The target is an O-acetyltransferase from Halobacteria, possibly a single domain of the enzyme, and the binder is an antibody Fv. All structures and binding effects described here are predicted by computation, not measured.

Target: MTEDPRDRFDEWEQPEIRDGELTEYNWVVHKPEGLELAKYVDIGAFTVINAHAGILIESGVQIGPHCDIHSNSTIDGEEGPIVIRDGARIGSHTTILPNVEIGENALVGSHSLVCEDVPPGEFVTGVPATLKE

Starting design: VH: EVQLQESGPSLVKPSQTLSLTCSVTGDSIRNSFLSWIRKFPGNKLEYMGYIFGKEFTYYHPSLKSRISITRDTSKNQHYLQLSSVTTEDTATYYCANIRDPYWGEGTLVTVSA VL: DIVLTQSPATLSVTPGDSVSLSCRASQSVDYRVHWYQQKSHESPRLLIKYARYLESGIPSRFSGSGSGTDFTLSINSVETEDFGMYFCQQKKDRILTFGGGTKLEIK

Backbone model:
């Protein structure tokens, strides 16, 4: 059986997203007009997505529960877009910082802090996340 | 197939505002990082900045006081304005999406009295 | 700004030769270097991303290597369509910068 993430969905329905409110799947988006969410994306409960500086999540992406994906950081004034490429998988309790691109089919281990781009197909983990060899 | 095409004047006088349009076909610009890059005589490339989403912009610090990048998703176009130009702004100007590898063919703009 | 220095400025070769183009960064950019080709009167074309990942549709004679400050683009058995300009670009910093380019020309 193939590992195509799209095979996890019998029928895709775009979730209803209201600014700052839990979706029916118990995750939340701040400033949803900055979020482009493709089809067949699986987002775990209690994940917070802050799209103030733009976030693109491509098809087949899987994001675990309790993630914090923020395109801006008011504490240090950093902001920049986040791009999560087709088929990337993000482990639970992971934080993704502004101006990060997660490459196609990349894997981010649970409990990671991602402050840098992740190349396609690579595995990163840790605080801060680094390539796992 | 995605295509980007720059348009605007080829000659601009010093102290004027340079205005260029990027027209995109084959895909919507709604979720693109709409960038401008210029190539000076001598082949030096300079990344000028981008717009993403409604008004999320980033500009190179050396240009921040004179640059504006805007877009109109209904026309599928984005725009560069560079004010107070000098002869040092003579370059070939490209529109691009750096995160997706599509570049326009570029348009030469000469700043001359 | 992170400065990228490409060498040599010009490479003159005969088709069939193998070549290497150098890009050196003024500070570490880890693996976040991209390589572009630009032929006369054409748009730049992405060849290699993240130092070593070949872009879809790019011939396998192109390859990239390096990390930190020293990066190399290699062309195994140059073909006539390969002549033109080659630029490296760093993506470590929000201020994206390019190298000065290497011209690959027929000997």
């Amino acid at each position: 059986m193939t590992e195509d993430p799209r095979d996890r969905f019998d029928e895709w329905e775009q979730p209803e997203i209201r600014d700052g409110e839990l979706t029916e799947y118990n995750w939340v988006v701040h400033k949803p007009e900055g979020l482009e969410l493709a089809k067949y994306v699986d987002i775990g409960a209690f994940t917070v997505i802050n799209a103030h500086a733009g976030i693109l999540i491509e098809s087949g992406v899987q994001i675990g529960p309790h993630c914090d994906i923020h395109s801006n950081s008011t504490i240090d004034g950093e902001e920049g877009p986040i791009v999560i490429r087709d088929g990337a998988r993000i482990g639970s309790h992971t934080t993704i910082l502004p101006n990060v691109e997660i490459g196609e089919n990349a894997l981010v281990g649970s409990h990671s802090l991602v402050c840098e781009d992740v190349p396609p197909g690579e595995f990163v983990t840790g605080v801060p996340a680094t390539l796992k060899e | 197939e995605v295509q980007l095409q720059e348009s605007g004047p080829s000659l601009v006088k010093p102290s004027q505002t340079l205005s260029l349009t990027c027209s995109v076909t084959g895909d919507s610009i709604r979720n693109s990082f709409l960038s401008w890059i210029r190539k000076f005589p001598g082949n030096k490339l300079e990344y000028m900045g981008y717009i993403f989403g409604k008004e999320f912009t980033y500009y190179h610090p050396s240009l921040k006081s004179r640059i504006s990048i805007t877009r109109d998703t209904s026309k599928n176009q984005h725009y560069l304005q560079l004010s107070s130009v000098t002869t040092e702004d003579t370059a070939t100007y490209y529109c691009a999406n750096i995160r997706d590898p599509y570049w326009g063919e570029g348009t030469l703009v000469t700043v001359s009295a | 700004d992170i400065v990228l220095t490409q060498s040599p400025a010009t490479l003159s070769v005969t088709p069939g030769d193998s070549v290497s183009l150098s890009c050196r960064a003024s500070q570490s950019v880890d693996y976040r270097v991209h390589w572009y080709q630009q032929k006369s009167h054409e748009s730049p074309r992405l060849l290699i991303k993240y130092a070593r990942y070949l872009e879809s549709g790019i011939p396998s004679r192109f390859s990239g290597s390096g990390s930190g400050t020293d990066f190399t683009l290699s062309i195994n058995s140059v073909e006539t369509e390969d002549f033109g300009m080659y630029f490296c670009q760093q993506k470590k910093d929000r201020i994206l910068t390019f190298g000065g380019g290497t011209k690959l020309e027929i000997k």

The site is mostly loops and strands. It combines nonpolar residues such as L56, P81, V83 and P119 with acidic ones such as E36, E101, E116 and D117. Binder residues are marked VH or VL and numbered sequentially along each chain; unmarked residues belong to the target. Each step makes one mutation in the working design, the best version so far.

Q: What does VH Y50F do in CDR-H2?

A: It is computed to be neutral, so the tyrosine stays. Both rings rest against P81, which suggests that the hydroxyl adds little here. Nearby, VH F56 trades K31 and H52 for P81, and VL R94 gains a salt bridge to E78, with no net benefit.

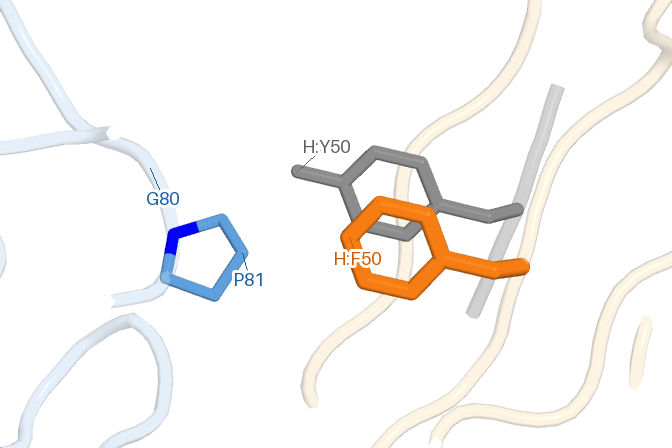
VH Y50F beside target G80 and P81, with the old side chain gray, the new one orange and target residues blue. The close-ups each come from a single predicted structure, whose polar contacts are dashed; the discussion ignores those that don't recur across predictions.

Q: How does VH R99K fare in CDR-H3?

A: The variant is predicted to bind about as well, and arginine is retained. Lysine preserves the salt bridge to E101 and the backbone hydrogen bond to R85, but loses the hydrogen bond to N99. The shared positive charge may matter more than that bond.

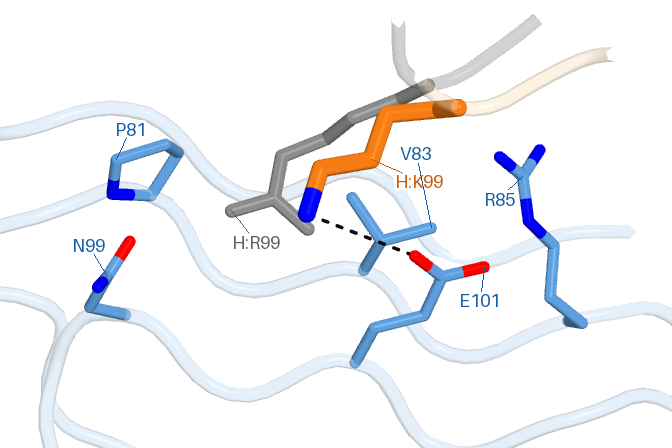
VH R99K with target R85, N99 and E101.

Q: What follows from VL Y50M in CDR-L2?

A: A weaker binder is expected, and the mutation is dropped. Tyrosine hydrogen-bonds to D117 and lies against D117, P119 and P120, whereas methionine touches only E116. VL Y31 also loses its hold on D117 and P119, so the flexible replacement seems to unsettle the surrounding patch.

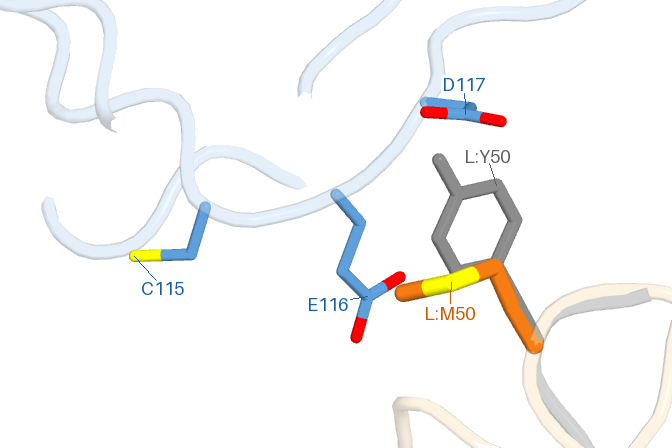
VL Y50M near target C115, E116 and D117, with the old binder laid onto the new pose.

Q: And VL Y50L, at the same position?

A: This is computed to be unfavorable, so tyrosine remains. Leucine still meets D117 and P119, but it misses P120 and cannot form the hydrogen bond. VL R94 also loses its bond to the E79 backbone. Hydrophobic bulk alone apparently cannot replace a ring with a polar tip.

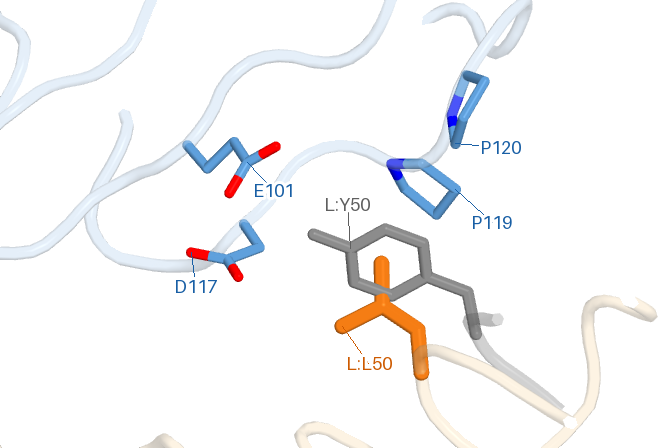
VL Y50L with target D117, P119 and P120.

Q: What happens with VH F33K in CDR-H1?

A: The variant is predicted to bind far worse and is discarded. Phenylalanine covers P81 and V83, a nonpolar surface that probably suits a charged amine poorly. The lysine variant cannot be placed reliably on the target, so its contacts are unknown.

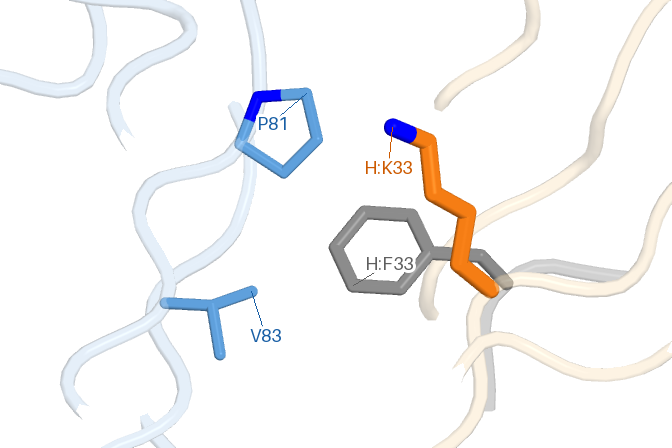
VH F33K with target P81 and V83.

Q: What about VH N31M, in the same loop?

A: It is computed to be favorable and enters the working design. Asparagine only grazes E36 and L56, while methionine settles against both and reaches A38. The longer, nonpolar side chain probably buries surface that was poorly covered.

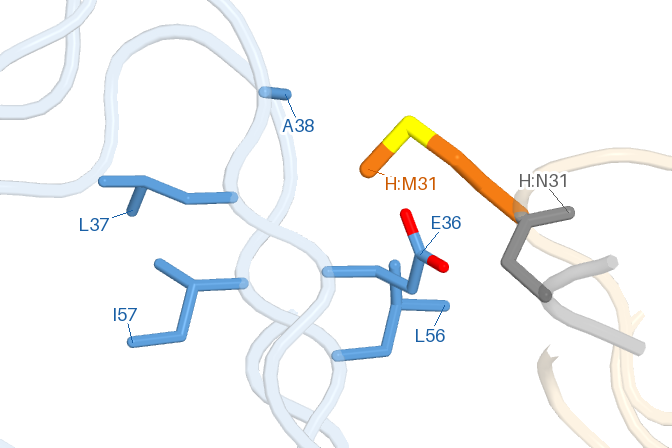
VH N31M with target E36, A38 and L56.

Q: Does VH F56Y in CDR-H2 make a difference?

A: Predicted binding is essentially unchanged, and phenylalanine stays. The old ring contacts K31, E33, G34 and H52, while the new one sits against A53. VH F56 also changes partners when other residues are mutated, suggesting that it has no single preferred seat.

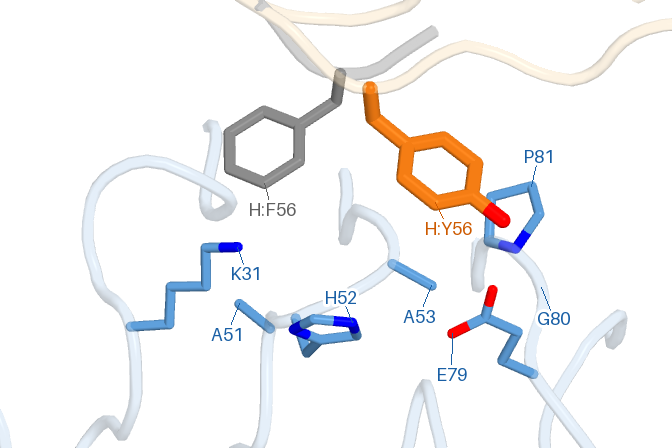
VH F56Y with target K31, H52 and A53.

Q: Where does VL Y31G in CDR-L1 lead?

A: The variant is expected to be neither stronger nor weaker as a binder, and it is not adopted. Tyrosine hydrogen-bonds to the D117 backbone and touches P119; glycine makes no lasting contact. The contacts do not explain why this loss costs so little.

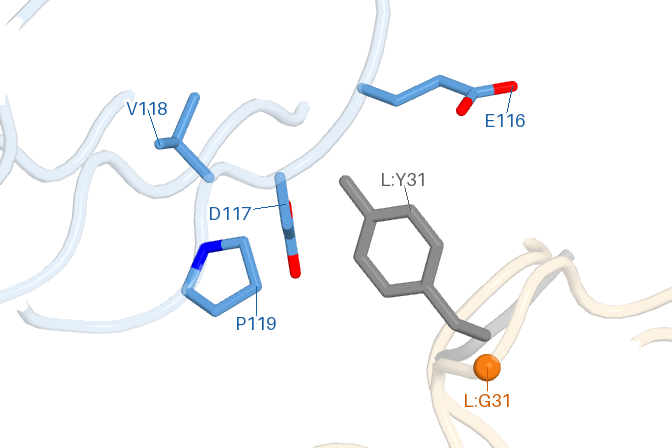
VL Y31G with target D117, V118 and P119.

Q: What is the effect of VL R32L next door?

A: The variant is predicted to bind better and becomes the working design. Leucine keeps arginine's packing against E116 and D117 but gives up its salt bridge to D117. Meanwhile VL Y31 gains L131, and VH F56 shifts toward A53. The salt bridge may not have repaid the cost of stripping water from arginine, though the contacts alone do not settle this.

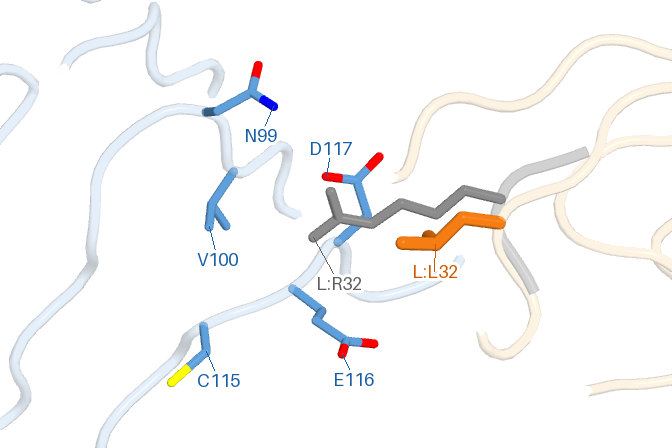
VL R32L with target E116 and D117.

Q: How does VH G53M play out in CDR-H2?

A: Its computed effect is neutral, so glycine is kept. Methionine reaches G34 and E36 from a position that had no stable contact, and VH F56 gains K31, G34 and G54. However, VH R99 loses its backbone hydrogen bond to R85, and the changes may offset each other.

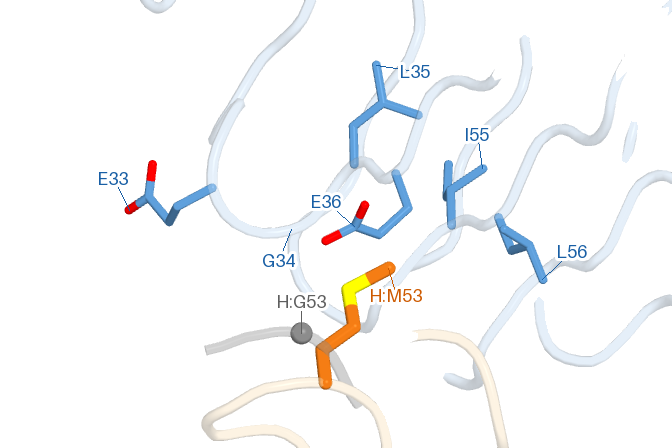
VH G53M with target G34, L35 and E36.

Q: What comes of VL R94T in CDR-L3?

A: The variant is predicted to bind much as before, and the working design is unchanged. Arginine hydrogen-bonds to the E79 backbone, while the shorter threonine merely brushes E79 and N99. Elsewhere, VH F33 picks up L56. The lost bond appears dispensable.

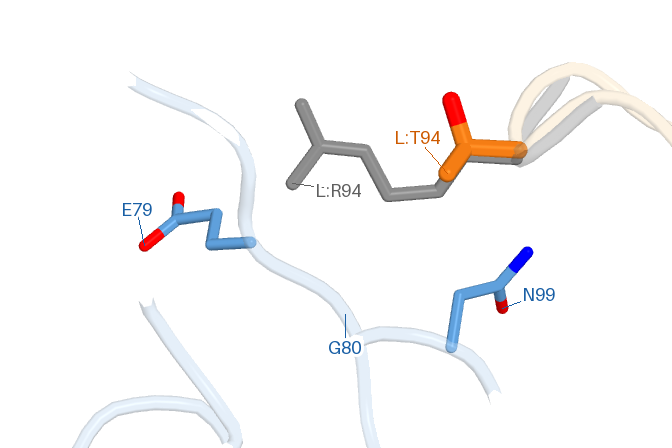
VL R94T with target E79, G80 and N99.

Q: What does the framework mutation VL K49S do?

A: It is computed to make no real difference, so lysine stays. Lysine only skims P120, and serine has no persistent target contact. The position probably lies too near the edge of the interface for this swap to matter.

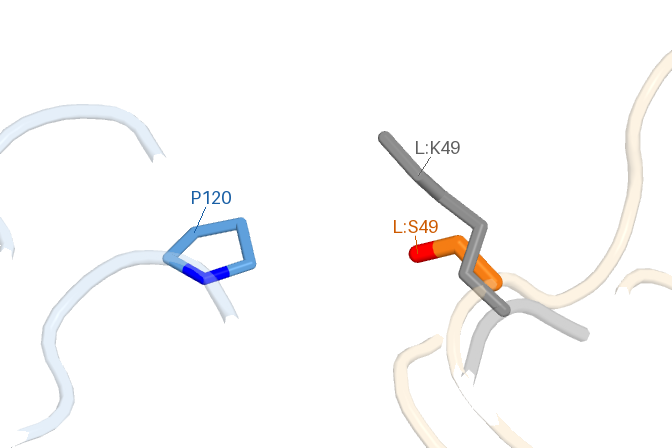
VL K49S with target P120.

Q: How does VL Y50R compare with the working design?

A: A much weaker binder is expected, and the mutation is rejected. Arginine could in principle pair with D117, but the variant has no trustworthy modelled position on the target. Like methionine and leucine, it lacks the phenolic ring that both bonds to D117 and covers P119 and P120, which may explain all three results.

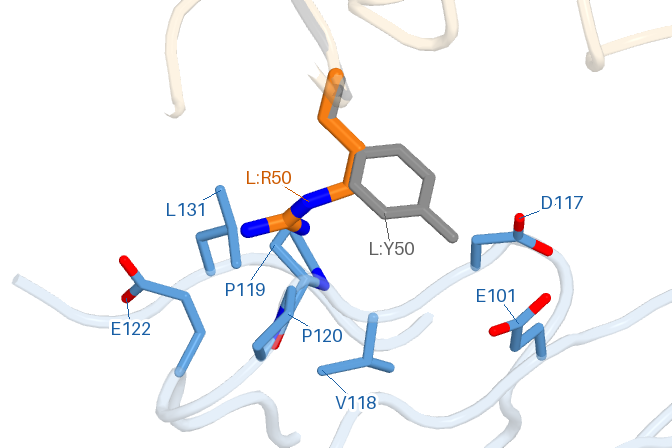
VL Y50R near target D117, P119 and P120, with the variant laid onto the earlier design's pose.

Q: What does VH F33Y bring to CDR-H1?

A: The mutation is computed to be favorable and is carried forward. Tyrosine remains on P81 and loses V83, which VH F52 now contacts. VH R99 adds packing on E101 and a salt bridge to D117, and VH D100 is no longer close to the like-charged E58. The hydroxyl has no evident partner, so the gain may come from these adjustments around a preserved ring.

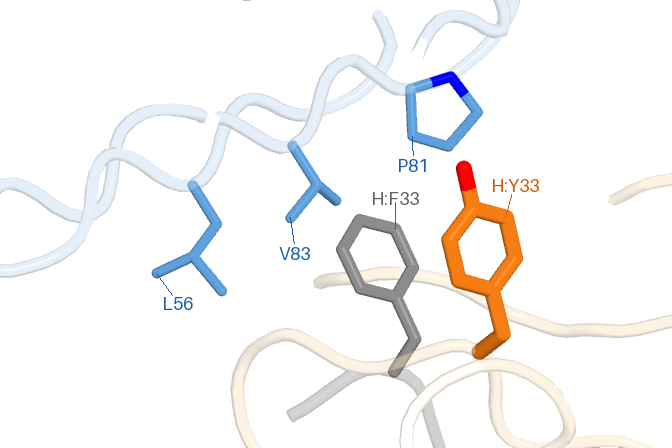
VH F33Y with target L56, P81 and V83.

The best design overall combines VH N31M, VH F33Y and VL R32L. It is predicted to bind far better than the starting design, and its interface is modelled with confidence.

Final design: VH: EVQLQESGPSLVKPSQTLSLTCSVTGDSIRMSYLSWIRKFPGNKLEYMGYIFGKEFTYYHPSLKSRISITRDTSKNQHYLQLSSVTTEDTATYYCANIRDPYWGEGTLVTVSA VL: DIVLTQSPATLSVTPGDSVSLSCRASQSVDYLVHWYQQKSHESPRLLIKYARYLESGIPSRFSGSGSGTDFTLSINSVETEDFGMYFCQQKKDRILTFGGGTKLEIK

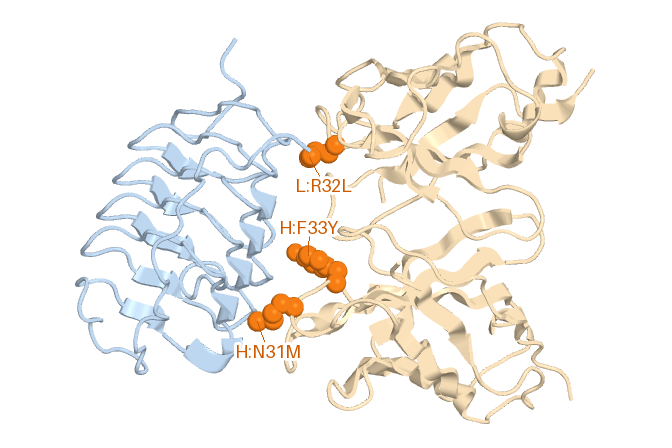
The whole final complex, with the target pale blue, the binder pale orange and side chains that differ from the start as orange spheres.

For this target, the predictions favor aromatic rings against the prolines. VH 33 should cover P81, preferably with tyrosine, and VL 50 should be a tyrosine that spans P119 and P120 while bonding to D117. They also favor methionine over asparagine at VH 31, beside L56, and leucine over arginine at VL 32, although that leucine has no clear target contact in the final model.

Positive residues meet the acidic surface: VH R99 pairs with E101 and D117, and VL K91 with D117. Lysine serves about as well at VH 99, but a version without the charge is untested. The individual swaps at VH 50, 53 and 56 and VL 31, 49 and 94 change little. The predictions argue against replacing VL Y50 with an aliphatic side chain, and most strongly against trading the ring at VH 33 or VL 50 for a positive charge, however acidic the wider site is.